Designing a minibinder against a plant VPS37 domain

The target is a VPS37 C-terminal domain-containing protein from Pentapetalae, a group of flowering plants, and the sequence shown may be just one domain of it.

Target sequence: MELRNQCRIIRTTELAAAQERLNELERQKMETLKFYSPASLLHRLQEAMNKTEEESESLHRQLLDREIDIGAFVQKYKKLRTTYHRRALTHLAVKTSLTG

The starting binder is a helical protein of 84 residues: SALPKQRDAVAKSEDLLDRIEAAKTVADLQALLARTEAYLDEVKDEGDEPARFFRKPLRIIRSILRVIIRIFKEAREARRRGLA

The site is mostly helical. It includes a hydrophobic patch (Leu63, Ile70, Phe73, Tyr77) beside the loop residue Arg66, a polar, positive stretch (Lys78, Arg81, His85), and a further nonpolar surface (Ala88, Leu89, Leu92). The binder meets it with helices 1 and 3.

All structures and outcomes here are computed from models of the interface, and none is measured. Each trial alters the best design so far, called the reference, and is compared with it. Replacements are always in the binder.

1. Val67 in helix 3 packs against the target's Leu63. What does the longer side chain of Val67Met do? Predicted binding is greatly reduced, and the starting design remains the reference. The variant cannot be placed on the target with confidence, so its contacts are unknown, but the space may suit only a compact residue.

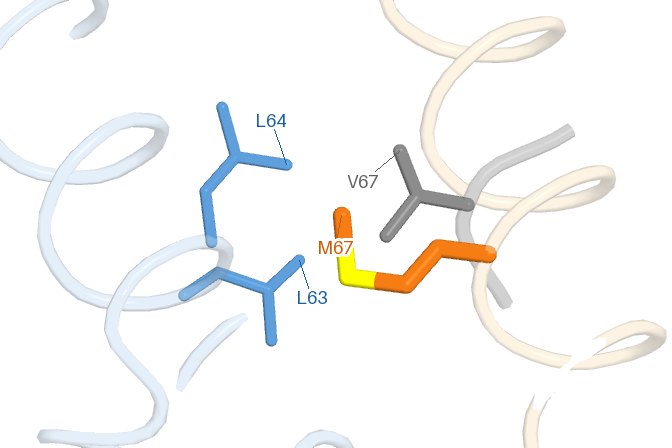
Val67Met is shown near the target's Leu63 and Leu64, with the old side chain gray, the new one orange and target residues blue. Each close-up shows one of several predicted models, with close polar atoms joined by dashes; the text counts only contacts that most of the models share.

2. Glu14 in helix 1 hydrogen-bonds to the target's His85. How does Glu14Asp fare, with the same charge on a shorter arm? It scores below the reference and is dropped. Asp14 only grazes His85, probably because it lacks the reach to make the bond.

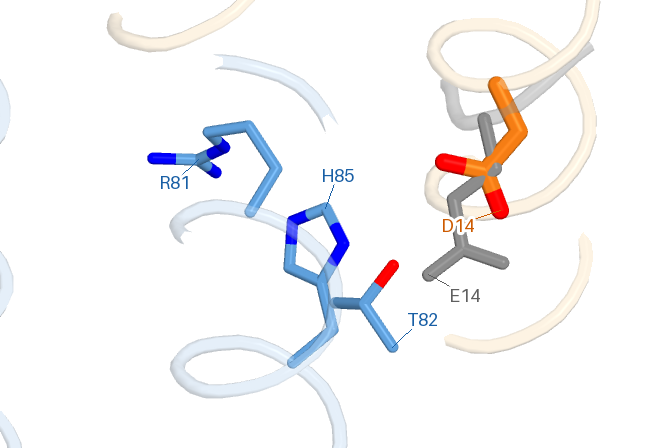
Glu14Asp is shown with the target's Arg81, Thr82 and His85.

3. What about Glu14Gln, which keeps the length of this His85 partner and removes its charge? The calculation strongly disfavors it and finds no reliable pose, so Glu14 stays. Taken with the aspartate result, this suggests that both reach and negative charge matter beside this positive stretch.

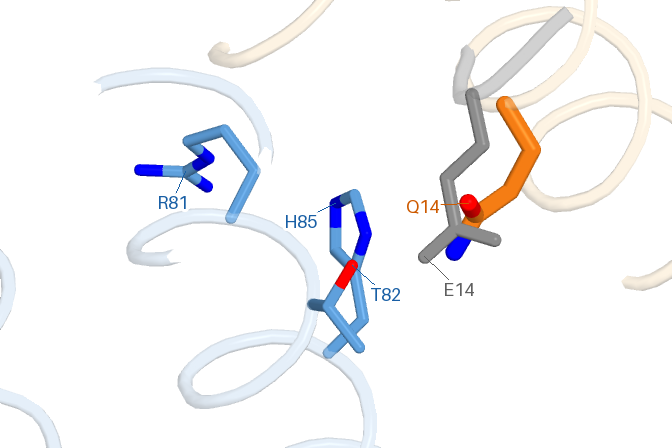
Glu14Gln, laid onto the earlier design's pose, is shown with the target's Arg81, Thr82 and His85.

4. Lys56 in helix 3 brushes the target's Glu53. What comes of Lys56His? Predicted binding is improved, and this design becomes the reference. His56 has no lasting target contact here, though the binder's Glu14 now packs against His85 as well as bonding to it. The benefit may be indirect, as the contacts do not clearly explain it.

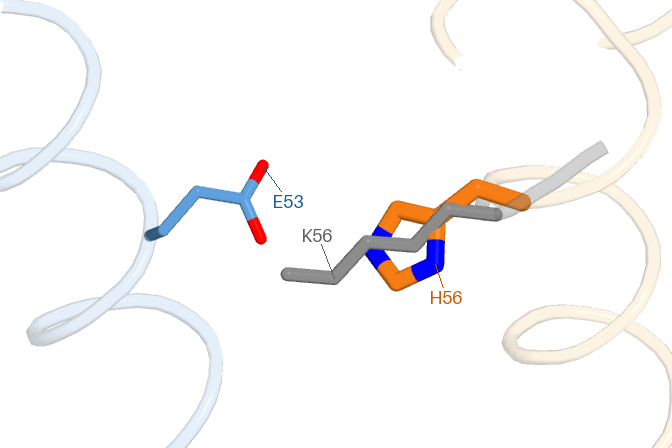
Lys56His is shown with the target's Glu53.

5. Asp18 in helix 1 forms a salt bridge with the target's Lys78. In helix 3, Phe53 packs against the target's Ala88, Leu89 and Leu92, while Arg70 lightly touches its Arg66. How do Asp18Gln, Phe53Leu and Arg70Tyr act together? They are predicted to be very harmful and are discarded. No dependable pose emerges. Losing a charge pair and an aromatic ring could both cost something, but no single replacement can be blamed.

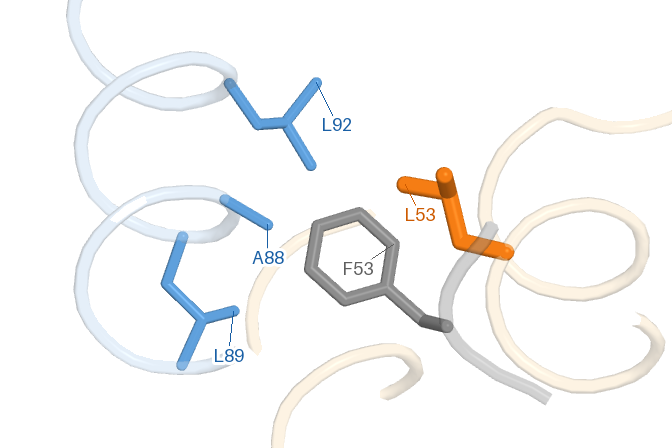
Phe53Leu, laid onto the earlier design's pose, is shown with the target's Ala88, Leu89 and Leu92.

6. Ile60 in helix 3 rests against the target's Tyr77. What happens when Ile60Lys puts a charge there? Predicted binding is essentially unchanged, and the reference stands. Lys60 forms a salt bridge with the target's Glu57, while the binder's Glu21 gains a hydrogen bond to Gln75 and its Ile71 packs against Leu63. These gains may simply offset the lost packing.

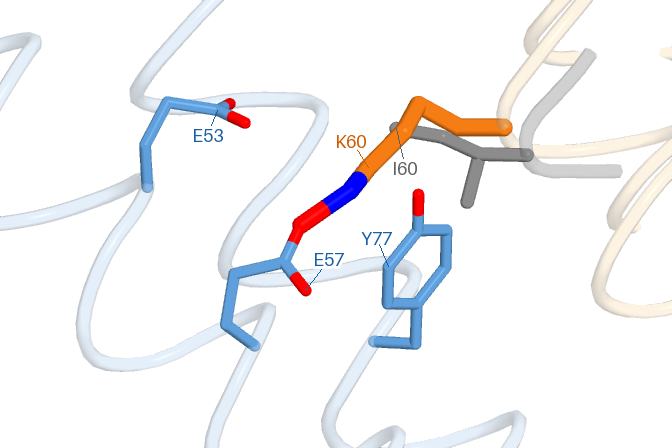
Ile60Lys is shown with the target's Glu53, Glu57 and Tyr77.

7. The binder's Glu14 bonds to and packs against His85, its Arg52 in helix 3 skims Gln46, Met49, Tyr84 and His91, and its Phe53 lies on Ala88, Leu89 and Leu92. What is the effect of Glu14Phe, Arg52Phe and Phe53Asn? The set is expected to reduce affinity and is not kept. Phe14 packs against the target's Lys78, Arg81, Thr82 and His85, but Phe52 and Asn53 make no steady contact, and the binder's Glu21 loses its salt bridge to Lys78. The new packing apparently fails to repay the losses, though the three effects cannot be separated.

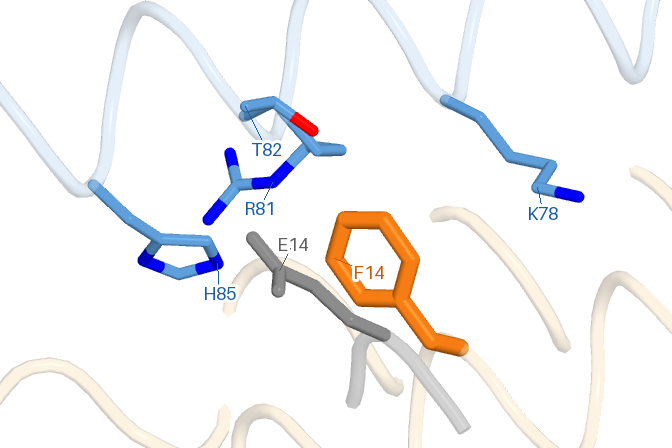
Glu14Phe is shown with the target's Lys78, Arg81, Thr82 and His85.

8. Glu74 in helix 3 makes a salt bridge with Arg66 in the target's loop. How does Glu74Tyr compare? It scores far below the reference and is set aside. The model gives no trustworthy pose. Either the lost charge or the bulky ring could be responsible, and this trial alone cannot say which.

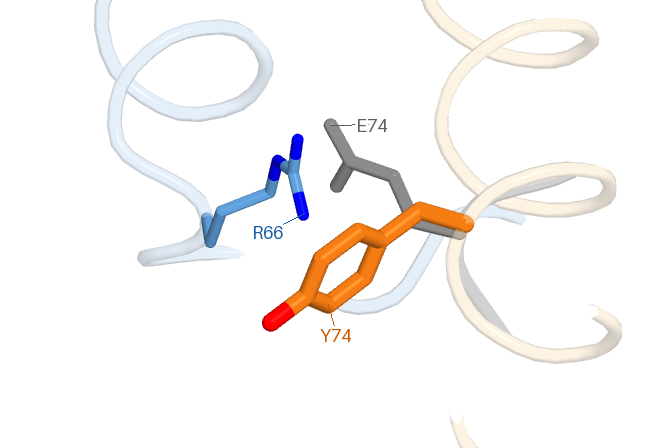
Glu74Tyr, laid onto the earlier design's pose, is shown with the target's Arg66.

9. Ile60 still packs against the target's Tyr77. What does Ile60Pro do in this helical position? It is favored by the calculation and becomes the reference. Pro60 only grazes Tyr77 and Arg81. Elsewhere, the binder's Gln6 gains packing against Leu89, its Phe54 against Met49 and its Pro57 against His85, while its Glu14 loses His85 and its Leu17 loses Arg81. Proline often bends a helix, so the gain may come from a shift in how the binder sits.

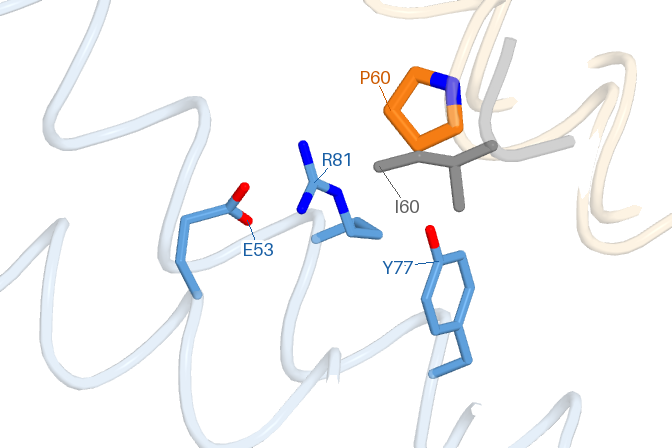
Ile60Pro is shown with the target's Glu53, Tyr77 and Arg81.

10. Ala27 in helix 2 has no steady contact with the target. Does Ala27Asp make a difference? It is predicted to be harmless but no help, so it is not adopted. Asp27 also stays clear of the target, which probably explains the indifference.

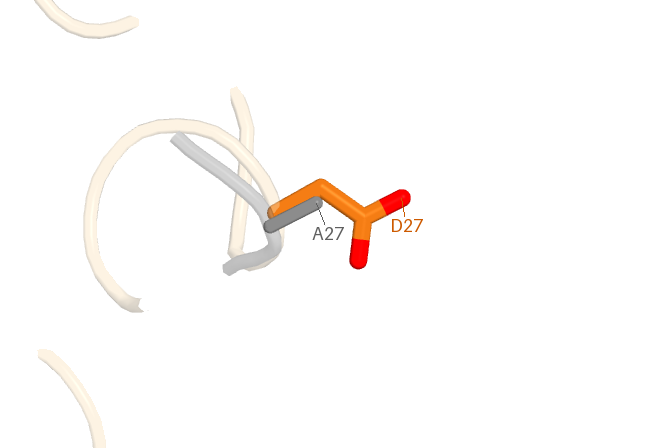
Ala27Asp is shown, with no target residue close enough to draw.

11. Gln30 in helix 2 has no steady target contact. In helix 3, Pro57 packs against the target's His85 and Ile68 against its Ile70. What follows from Gln30Lys, Pro57Glu and Ile68Met? Together they are expected to enhance affinity, and all enter the new reference. Lys30 stays off the interface and Met68 still packs against Ile70. The binder's Glu57 forms a salt bridge with Arg81 and both bonds to and packs against His85. Its Glu14 regains His85 and its Leu17 regains Arg81, though some packing elsewhere is lost. An acid suits this positive stretch, making Glu57 a plausible contributor, but its effect is not isolated.

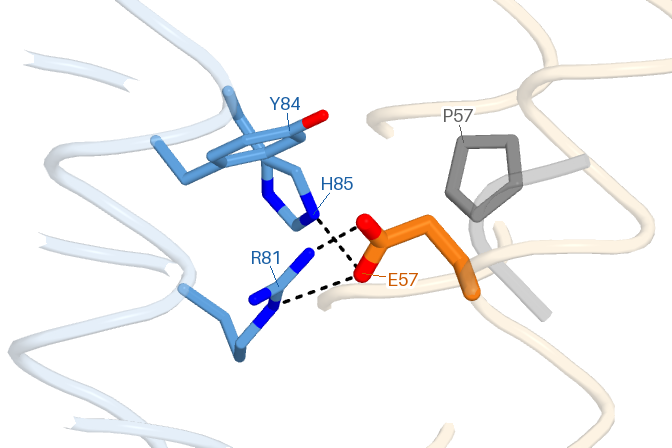
Pro57Glu is shown with the target's Arg81, Tyr84 and His85.

12. In helix 1, Gln6 packs against the target's Leu89 and Leu92, and Ser13 brushes its His85. Ser63 in helix 3 hydrogen-bonds to the target's His60. How do Gln6Met, Ser13Arg and Ser63Asn fare? Predicted binding falls sharply, so none is kept. Met6 adds packing against Ala88, and Arg13 bonds to His85 but presses its positive charge against the target's Arg81. Asn63 hardly reaches His60, and the binder's Val10, Leu17 and Glu21 each lose some packing. Repulsion and the lost hydrogen bond are reasonable suspects, neither tested alone.

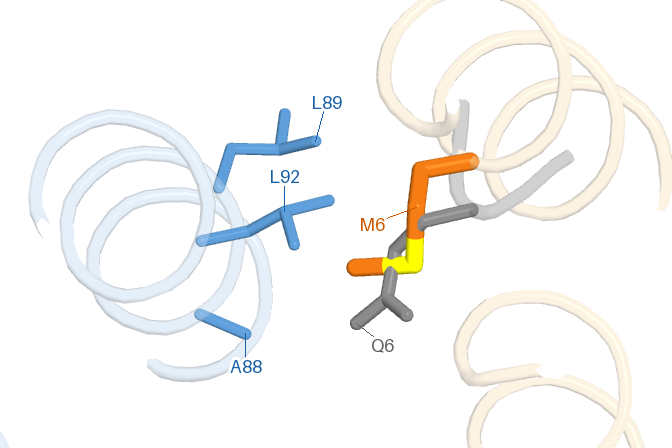
Gln6Met is shown with the target's Ala88, Leu89 and Leu92.

13. Leu17 in helix 1 packs against the target's Tyr77, Lys78 and Arg81. What results from Leu17Asn, similar in size but polar? The calculation strongly disfavors it, and Leu17 stays. No confident placement is found. Leucine likely covers the tyrosine ring and the nonpolar stems of lysine and arginine, a job for which an amide is poorly suited.

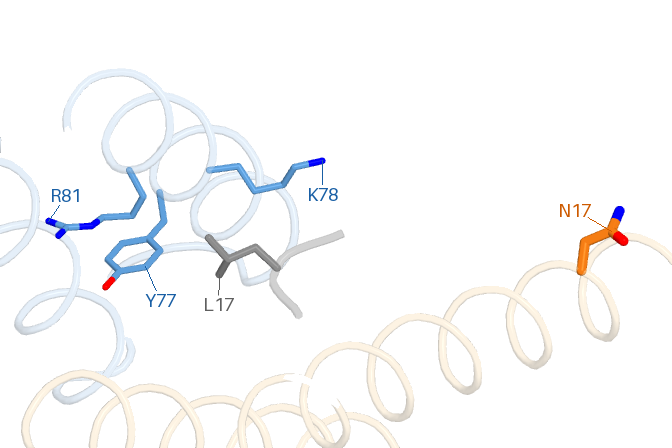
Leu17Asn, laid onto the earlier design's pose, is shown with the target's Tyr77, Lys78 and Arg81.

14. Arg7 in helix 1 leans on the target's Leu89. What does Arg7Lys change? It scores about level with the reference, which is retained. Lys7 packs against the same leucine, although the binder's Leu3 loses contact with Ala93. The carbon stem common to arginine and lysine probably does the work.

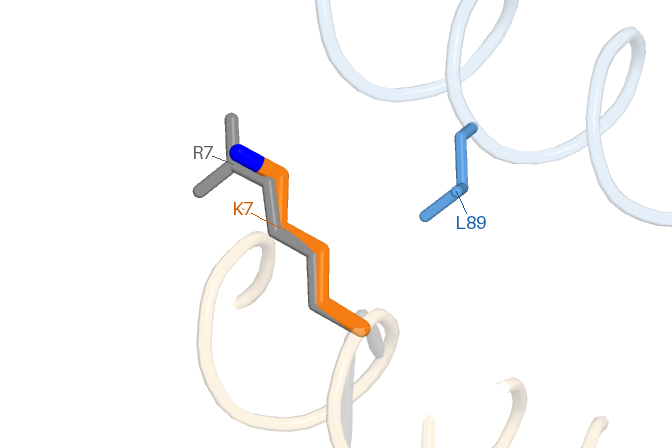
Arg7Lys is shown with the target's Leu89.

15. Pro60 now sits lightly against the target's His60 and Tyr77. What does the long, charged side chain of Pro60Arg bring? Predicted binding is about the same, and Pro60 remains. Arg60 forms salt bridges with the target's Glu53 and Glu57 and packs against its Ser56, Glu57, His60 and Tyr77, but also approaches the like charge of Arg81. Repulsion may cancel the gains. As with lysine here, a new salt bridge does not ensure a better prediction.

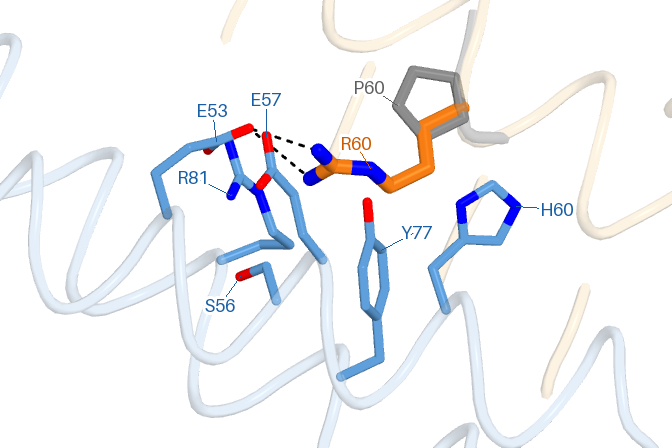
Pro60Arg is shown with the target's Glu53, Ser56, Glu57, His60, Tyr77 and Arg81.

16. Glu74 still pairs with the target's Arg66. What happens when Glu74Gln removes the charge and keeps the shape? It is predicted to be neutral and is not carried forward. Gln74 hydrogen-bonds to Arg66, so the charge appears dispensable. The earlier tyrosine result then more likely reflects bulk or the loss of a well-placed polar partner.

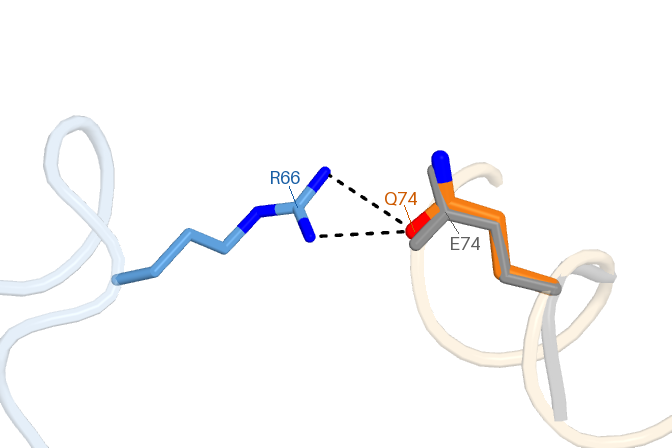
Glu74Gln is shown with the target's Arg66.

17. The binder's Gln6 packs against Leu89 and Leu92, its Glu57 engages Arg81 and His85, and its Arg70 lies near the like charge of Arg66. How do Gln6Met, Glu57Pro and Arg70Asn compare with the reference? They score below it and are dropped. Met6 keeps only Leu92, Pro57 just grazes Arg81 and His85, and Asn70 brushes Arg66. Among other losses, the binder's Glu49 gives up its salt bridge to Lys95. This fits a useful role for Glu57, though the accompanying replacements leave that unproven.

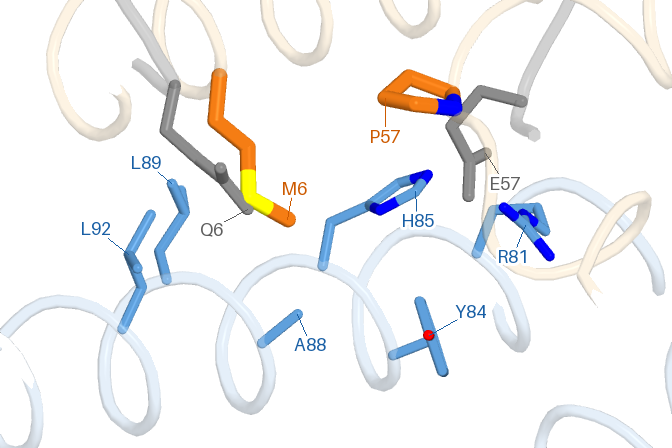
Gln6Met and Glu57Pro are shown with the target's Arg81, Tyr84, His85, Ala88, Leu89 and Leu92.

The best design overall is the one from trial 11, carrying Gln30Lys, Lys56His, Pro57Glu, Ile60Pro and Ile68Met. It scores far above the start and has a confidently predicted interface, in which the binder's His56 now hydrogen-bonds to the target's Glu53 and packs against its Tyr84.

Final sequence: SALPKQRDAVAKSEDLLDRIEAAKTVADLKALLARTEAYLDEVKDEGDEPARFFRHELRPIRSILRVMIRIFKEAREARRRGLA

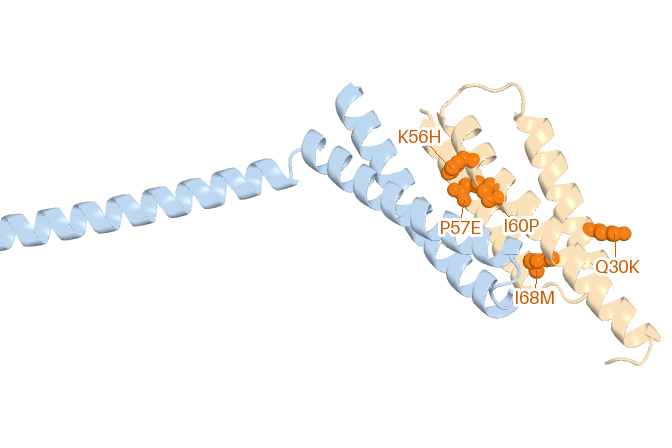
The final complex is shown with the target pale blue, the binder pale orange and the side chains that differ from the start as orange spheres.

What does this target want from a binder? Along its Lys78, Arg81 and His85, the predictions favor acidic side chains around a hydrophobic leucine at binder position 17. Position 14 does best with glutamate, which has both charge and reach. The binder's Asp18, Glu21 and Glu57 add salt bridges there, though none was tested alone.

On the hydrophobic patch, the favored design uses a compact Val67 alongside Ile64, Met68, Ile71 and Phe72. Toward the other end, its Phe53 lies on the target's Tyr84, His85 and Ala88, and its Gln6, Arg7 and Val10 cover Leu89. The predictions prefer histidine to lysine at binder position 56 and proline to isoleucine at 60, where arginine does about as well as proline. They accept glutamate or glutamine at 74, and arginine or lysine at 7.

The calculations argue against a shorter or neutral residue at binder position 14, asparagine at 17, methionine at 67 and tyrosine at 74. Less certainly, they discourage removing the ring of Phe53 or placing a positive charge at position 13, next to the target's Arg81.